Tuning a minibinder against a putative oxidoreductase

The target is a putative oxidoreductase from Alphaproteobacteria, and the sequence used may be one domain of it. The binder is a miniprotein of 69 residues.

Target sequence: MQLDGKTALIAGASEGVGRETALLFAAAGSTVIAVSRSANALEKLAAETDGLIRSIPGDLTDGGFVDHLSKEAGDVDILVNSAGRTAHAPFLESDPDMWRDAWELNVNALLRLSQAVARGMVERRRGHIINISSVLARQVYPLTMVYAATKHATAAITRGMRIELAEYGVRVTEIAPGLLDTGLMAQAVHPEVVAAYAKRKGKRLAAKEVATAILYAASTDPGTAPELIALNPHNQI

Starting binder: MAILDVKNFEMLIKLFEADLKEGFSGIIEIFLEDDGSYEVHIREYDEDFLRALRRFAKENGLNIAIKKN

Predicted complex (target, then binder):
Amino acid sequence: MQLDGKTALIAGASEGVGRETALLFAAAGSTVIAVSRSANALEKLAAETDGLIRSIPGDLTDGGFVDHLSKEAGDVDILVNSAGRTAHAPFLESDPDMWRDAWELNVNALLRLSQAVARGMVERRRGHIINISSVLARQVYPLTMVYAATKHATAAITRGMRIELAEYGVRVTEIAPGLLDTGLMAQAVHPEVVAAYAKRKGKRLAAKEVATAILYAASTDPGTAPELIALNPHNQI
Amino acid sequence: MAILDVKNFEMLIKLFEADLKEGFSGIIEIFLEDDGSYEVHIREYDEDFLRALRRFAKENGLNIAIKKN
């Protein structure tokens, strides 16, 4: 899988799927613009490569930062929207501030960055937007209501982008992963969520498996890009 | 639809590369099994694609099943 001469912008690049995607894209010959709030994690990521990864730290929910980022990025061939956060809790004990924060990052920030980057793609009549959703874009489990709502919105938005941007030769792909081996303990979570996570049995997805599917999608010919790739642990239920 | 049993992650990468070489982006769903293998669901588009996929399966000792919708 080769991306020689491509420039990719990866939102949420400091950990998990976004981090592994940045490393795989650089190894495939892409210039990578790695974006997250963690300047330290981005510096570590850039140090693992021979100058193919550029780090741009900032808050994707800040419109001024998104405007700056789109100018600094220049011509972007591939946009990977991997930034997100959970808001898992029992509904009656959930925090409305966490609902707002999840919507701002998972939905609004994705829209704003995609709009800013897509203007250039449309003008050049080429590009690829890859949005990381979840199996929770089509399912809702106990404790997952707000996160699942944001991922349902992501799936609808991704379909809308695909419909509207197709006439300009801009491809749009959804990657919908199931339960990952990462992320849950990196965010403060309600005790019932921790207990439910601990009861889950079977093999979990590694971030590298998801990132490899993203690299596969990014490597397809312009006329043949997949619309959706779902990855699930088979015995999750 | 074609369903392919993929032994491990190294073989999954080979499948991705083989699919890219043939110019068909048919991979639509990947199930991770408890033993570290994968069940891969592939949309076949035409006879040339199905022939190439069967060749890949034979060359790598993989099982393939064809399901009609």

The site lies mainly near the target's C-terminus, where a helix bearing Glu209, Thr212 and Tyr216 leads through a loop into a strand running from Leu228 to Asn232. The target's Met1 lies close by. The binder sets its first helix against the target's helix and pairs its second strand with the target's strand.

All structures and binding changes here are computed, and none is measured in the lab. Each step makes one swap in the incumbent, the best design so far, and is compared with it.

1. F16V shrinks a residue of the binder's first helix, where Phe16 rests against the target's Met1, Thr212, Ala213 and Tyr216. Predicted affinity decreases relative to the incumbent. Valine reaches Thr212, Leu215 and Tyr216 but not Met1 or Ala213, and neighbouring contacts rearrange. The patch probably needs the broad ring to cover it, and Phe16 stays.

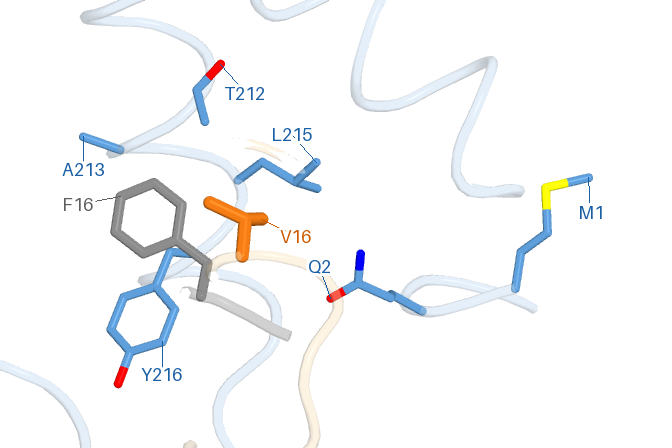
F16V, with the old side chain in gray, the new in orange, and target residues including Met1, Thr212, Ala213 and Tyr216 in blue. Here and below, any dashes link polar atoms that lie close in one sampled model; the description keeps to bonds found in a majority of the models.

2. I28V trims the binder's second strand, where Ile28 is hydrogen-bonded, backbone to backbone, with the target's Ala230. In the model, the swap keeps affinity about the same. Valine preserves the pairing, presumably because both residues branch at the β-carbon and suit a strand. With nothing gained, the incumbent stands.

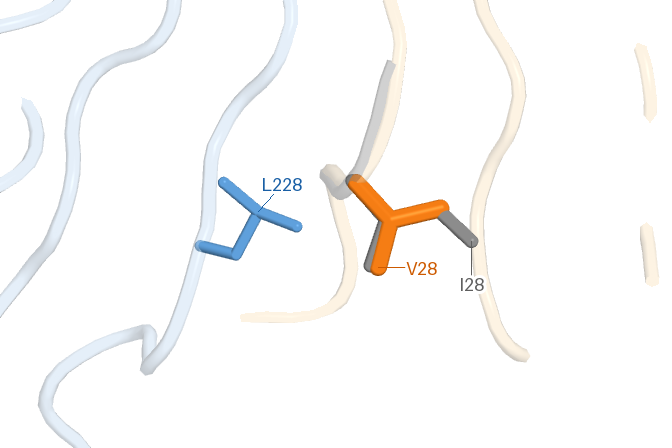
I28V beside the target's Leu228.

3. L20I moves a side-chain branch in the loop after the binder's first helix. Leu20 lies against the target's Met1, Tyr216, Ser219 and Thr220. The computed result is much tighter binding, and this variant becomes the incumbent. Surprisingly, Ile20 has no consistent target contact, and the binder's Asp19 lets go of the target's Tyr216. Further along, the binder's Phe24 meets the target's Pro226, Gly26 pairs with the backbone of Glu227, and Ile27 meets Leu228. Isoleucine may help the loop settle and extend the strand pairing. However, the same contacts appear with F16V, so they cannot alone explain the gain.

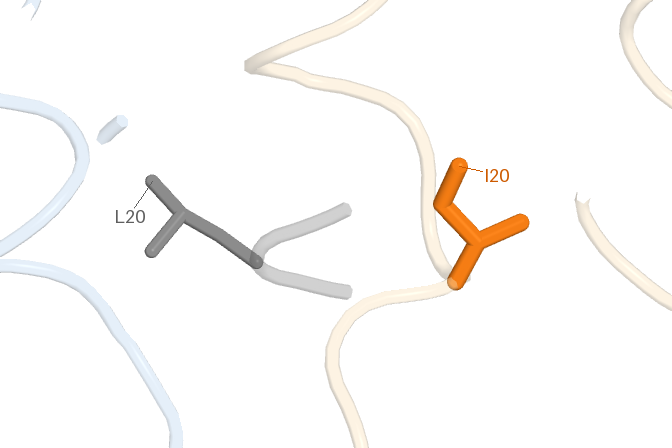
L20I, with the old binder laid onto the new pose and no target residue near enough to draw.

4. I30V removes one methyl group from the binder's second strand. Ile30 pairs with the backbone of the target's Ala230 and Asn232 and leans on Leu231. In this variant, predicted recognition of the target is far poorer than in the incumbent. Valine keeps the same partners, so the contacts do not account for the loss. One possibility is that the missing methyl leaves a cavity beside Leu231. Ile30 is retained.

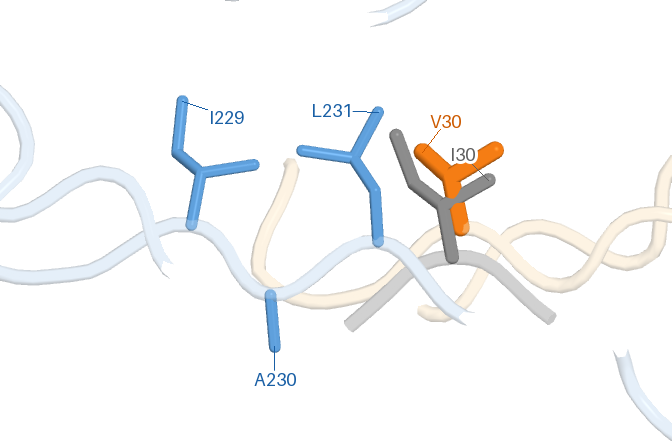
I30V with the target's Ile229, Ala230 and Leu231.

5. E17W puts a large aromatic group on the binder's first helix, where Glu17 touches the target's Met1. Modelled affinity falls below the incumbent's. Tryptophan lies against the target's Leu215 and Tyr216 instead, and the binder's Phe16 also loses Met1. The bulky ring may disturb packing that already fits, and the swap is dropped.

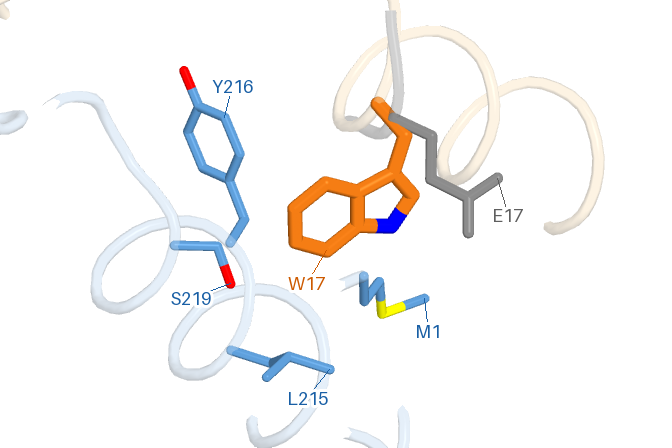
E17W among the target's Met1, Leu215, Tyr216 and Ser219.

6. I13N makes a position on the binder's first helix polar. Ile13 only grazes the target's Thr212. The swap lowers predicted affinity. Asparagine brushes the target's Met1 and Thr212, too small a change to explain the result. It is less hydrophobic and less at home in a helix, so it may unsettle the binder itself. Ile13 stays.

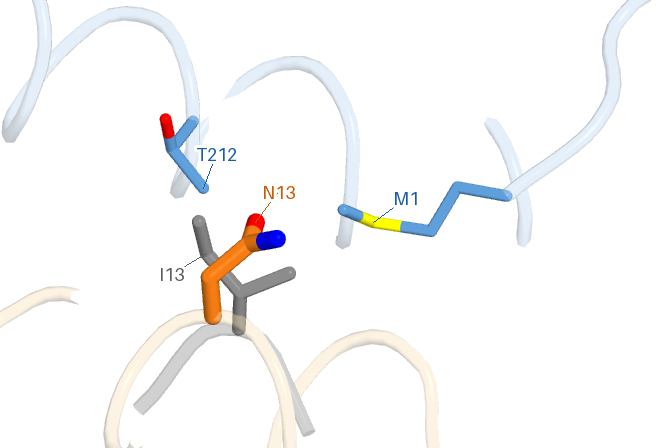
I13N near the target's Met1 and Thr212.

7. G26A adds a methyl group just before the binder's second strand, where Gly26 pairs with the backbone of the target's Glu227. Binding is computed to be weaker. Alanine keeps that bond, adds one to the target's Leu228 and presses against Glu227, but the binder's Phe24 comes away from the target's Pro226. Glycine's flexibility and lack of bulk probably let this loop seat its aromatic ring, and it is kept.

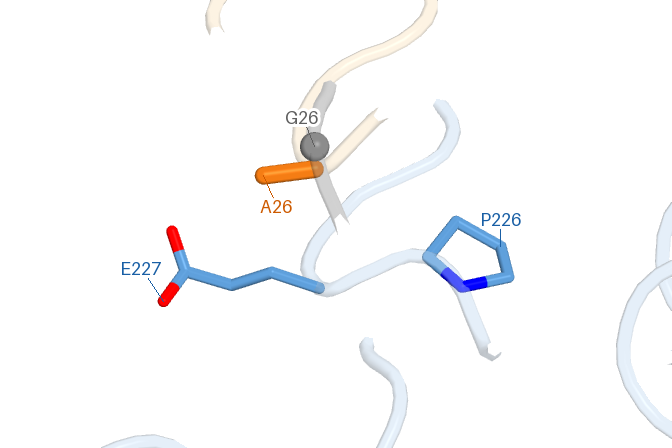
G26A next to the target's Pro226 and Glu227.

8. R43Y replaces a charged residue with an aromatic one on the binder's third strand, where Arg43 has no lasting contact with the target. Predicted recognition is about equal to the incumbent's. Tyrosine also stays clear. The binder's Asp19 and Ile20 regain contact with the target's Tyr216, without evident benefit, and the swap is not adopted.

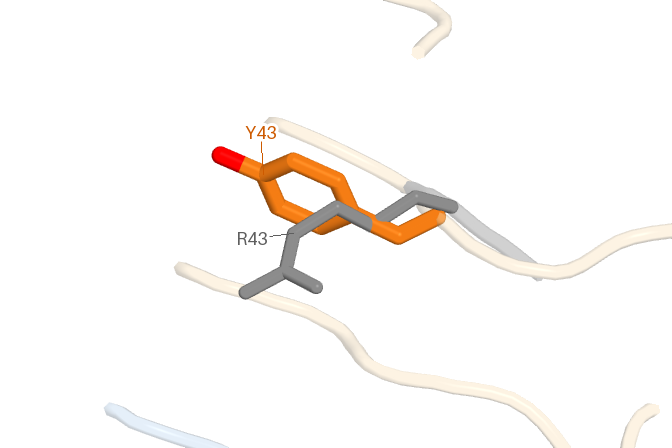
R43Y, with no target residue close enough to show.

9. E29D shortens an acidic side chain on the binder's second strand. Glu29 makes only glancing contact with the target's Ala230. Computed affinity roughly matches the incumbent's. Aspartate skims Ala230 and Asn232, while the binder's Ile30 gains a hydrogen bond to Asn232 and its Glu33 loses the target's His234. The side chain seems peripheral, and Glu29 remains.

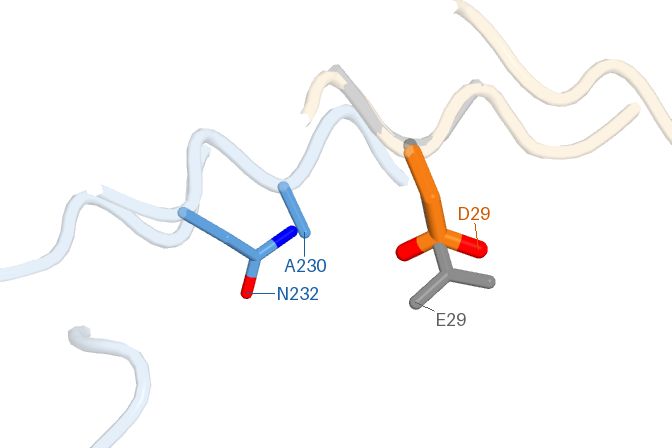
E29D alongside the target's Ala230 and Asn232.

10. N63K adds a positive charge to a binder loop, where Asn63 sits away from the target. The swap leaves modelled affinity essentially unchanged. Lysine finds no partner either, which likely explains the indifference. The incumbent is kept.

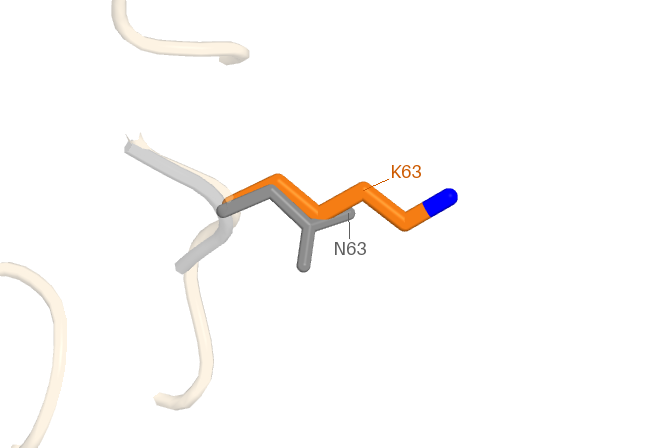
N63K, with no target residue within drawing range.

11. L32E introduces an acid on the binder's second strand. Leu32 nestles against the target's Lys203 and Leu205 and pairs with the backbone of Asn232 and His234. The prediction is weaker binding. Glutamate keeps the pairing and forms a salt bridge with Lys203, but it gives up Leu205 and comes close to the target's Glu209. Lost hydrophobic packing and repulsion between the acids probably outweigh the bridge, so Leu32 stays.

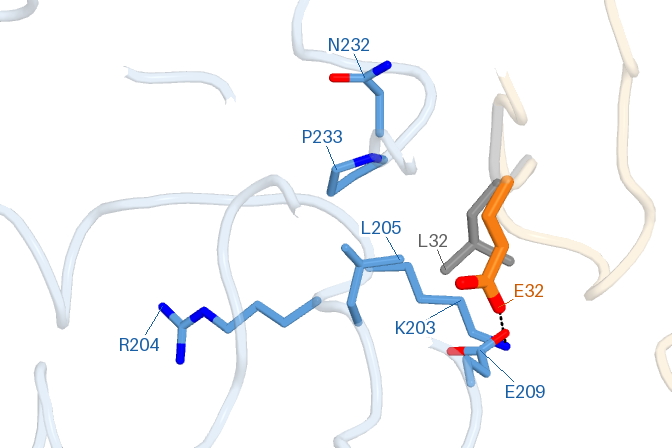
L32E amid target residues including Lys203, Leu205 and Glu209.

12. Y38F removes a hydroxyl group on the binder's third strand. Tyr38 both rests on the target's Glu209 and hydrogen-bonds to it. Recognition of the target is predicted to be poorer than in the incumbent. The ring still touches Glu209, but the hydrogen bond is gone, and the binder's Phe24 loses the target's Pro226. The carboxylate likely needs a donor as well as a ring, and tyrosine is retained.

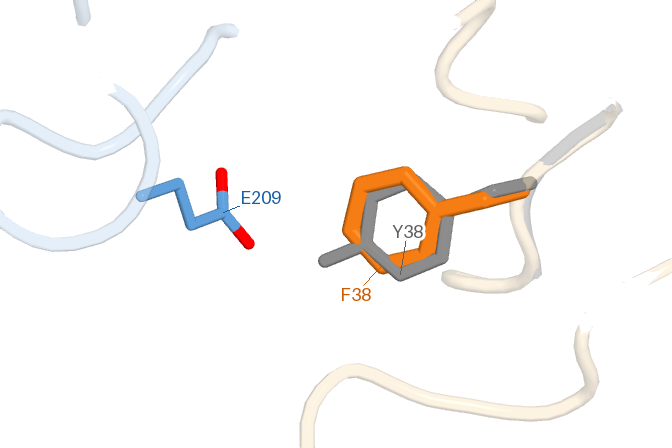
Y38F facing the target's Glu209.

13. D19N neutralizes a charge at the end of the binder's first helix. In the incumbent, Asp19 has no regular contact with the target. Predicted affinity increases, and the variant, which also carries L20I, becomes the incumbent. Asn19 just brushes the target's Tyr216, while the binder's Ile20 now settles against Met1, Tyr216 and Ser219. A neutral amide may be easier than a carboxylate to bring near this largely nonpolar patch. The reason is uncertain, since R43Y restores some of that packing to no effect.

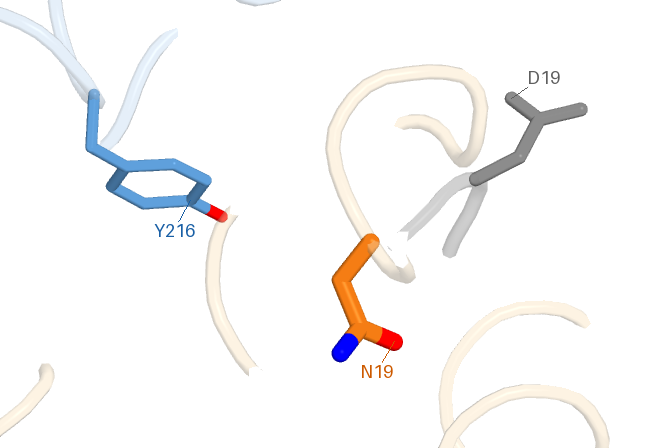
D19N near the target's Tyr216, with the old binder superimposed on the new pose.

14. E44K reverses a charge in a binder loop, where Glu44 sits near the target's likewise negative Glu227. In the model, the swap has little effect on affinity. Lysine does turn the repulsion into a salt bridge, but such pairs are often worth little when water can screen them, as may happen here. Glu44 is left in place.

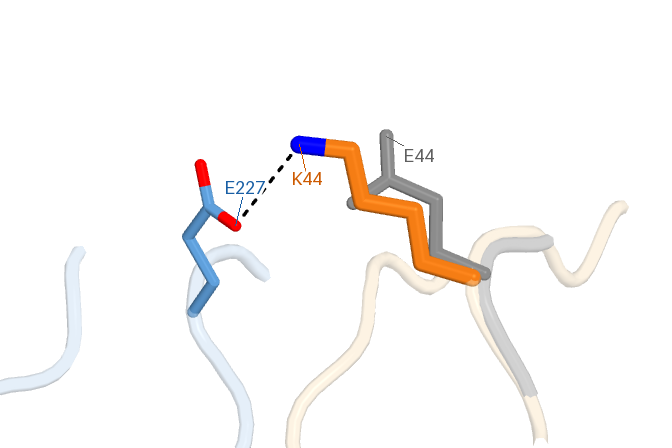
E44K opposite the target's Glu227.

15. A65E places an acid on the binder's fourth strand, where Ala65 does not engage the target. Computed binding is virtually unaltered. Glutamate does not engage it either, suggesting that the position lies outside the interface. The swap is not carried forward.

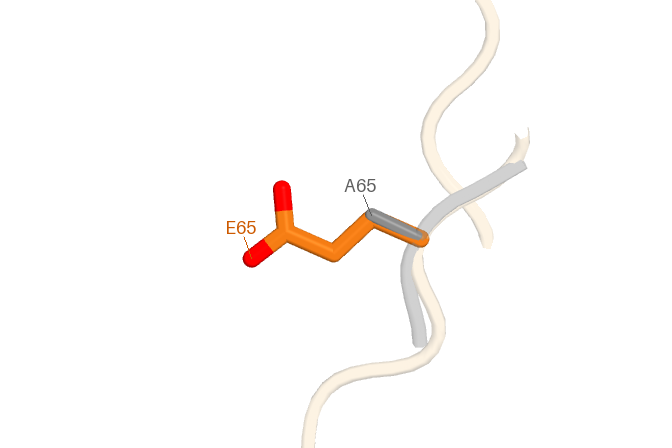
A65E, with no target residue near enough to appear.

16. F24H exchanges one ring for a smaller, more polar one in the loop before the binder's second strand. Phe24 lies on the target's Pro226, and hydrogen bonds involving backbone tie it to Thr224 and Ala225. Modelled recognition is poorer than the incumbent's. Histidine only skims these residues, and the binder's Ile20 loses a backbone bond to the target's Asp221. A hydrophobic ring on the proline probably anchors the loop, so Phe24 stays.

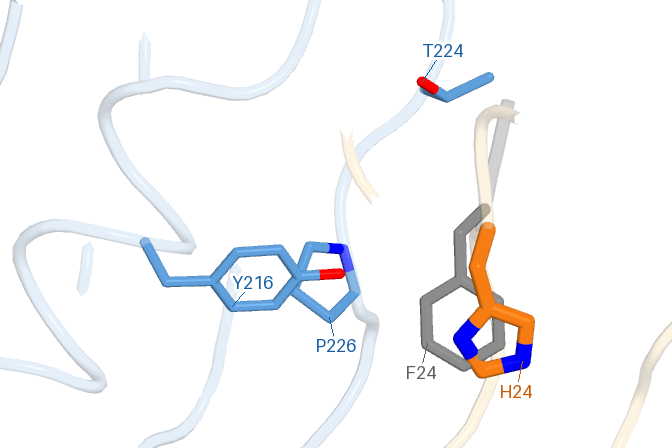
F24H with the target's Tyr216, Thr224 and Pro226.

17. A18F adds an aromatic ring to the binder's first helix, where Ala18 makes no sustained target contact. Predicted affinity stays about level with the incumbent's. The ring finds no partner. The binder's Asn19 gains a hydrogen bond to the target's Tyr216, while Phe16 and Glu17 lose the target's Met1, changes that may cancel. Ala18 is kept.

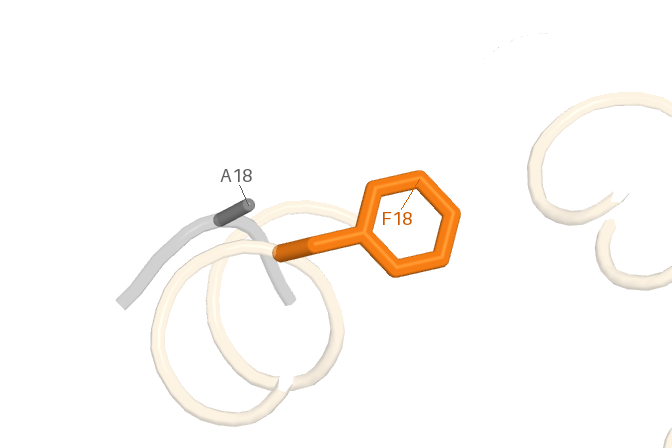
A18F, with no target residue close enough to draw.

18. I3V shortens a side chain on the binder's first strand, where Ile3 stands apart from the target. The swap leaves computed affinity much as it is. Valine also makes no steady contact and presumably serves the strand equally well. The incumbent stands.

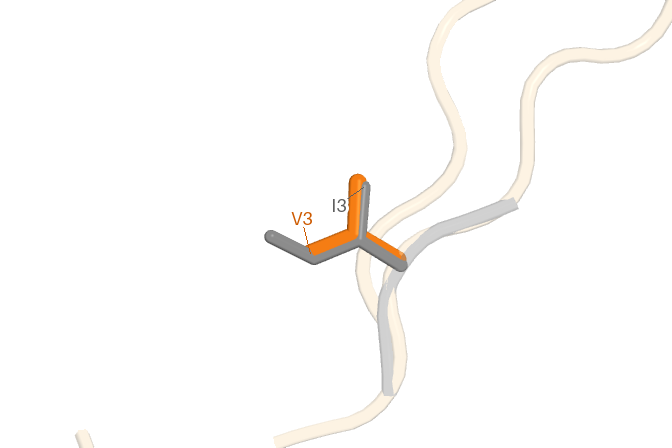
I3V, with no target residue in drawing range.

The best design overall is D19N/L20I. It is predicted to bind far better than the starting design, and its modelled interface is confident.

Final binder: MAILDVKNFEMLIKLFEANIKEGFSGIIEIFLEDDGSYEVHIREYDEDFLRALRRFAKENGLNIAIKKN

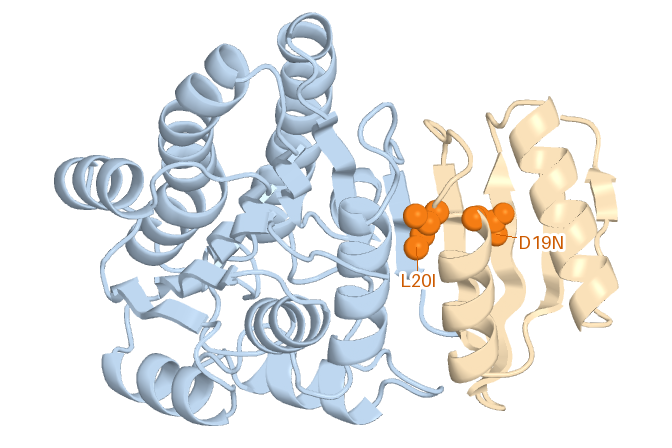
The final complex, with the target in pale blue, the binder in pale orange and the side chains changed from the start as orange spheres.

Against this target, the predictions favor an extended strand pairing flanked by well-fitted hydrophobic side chains. The binder's backbone from Gly26 to Leu32 pairs with the target's from Glu227 to His234. Along that stretch, glycine is preferred to alanine at binder position 26. Position 30 strongly favors isoleucine over valine against the target's Leu231, and position 32 favors leucine over an acid against Lys203 and Leu205.

The flanks call for aromatic residues: Phe16 over the target's Thr212, Ala213 and Tyr216, Phe24 on Pro226, and Tyr38 with its hydroxyl offered to Glu209. The binder's Phe9 also packs on the target's helix, though it is never varied. Near the target's Tyr216, the models prefer isoleucine at binder position 20 and a neutral amide at 19.

The predictions argue against shrinking these anchors or making them more polar, against tryptophan at binder position 17, and against asparagine at 13. Neither a new salt bridge nor a swap away from the interface brings a computed gain here, so the favored binder keeps its backbone pairing and close nonpolar fit intact.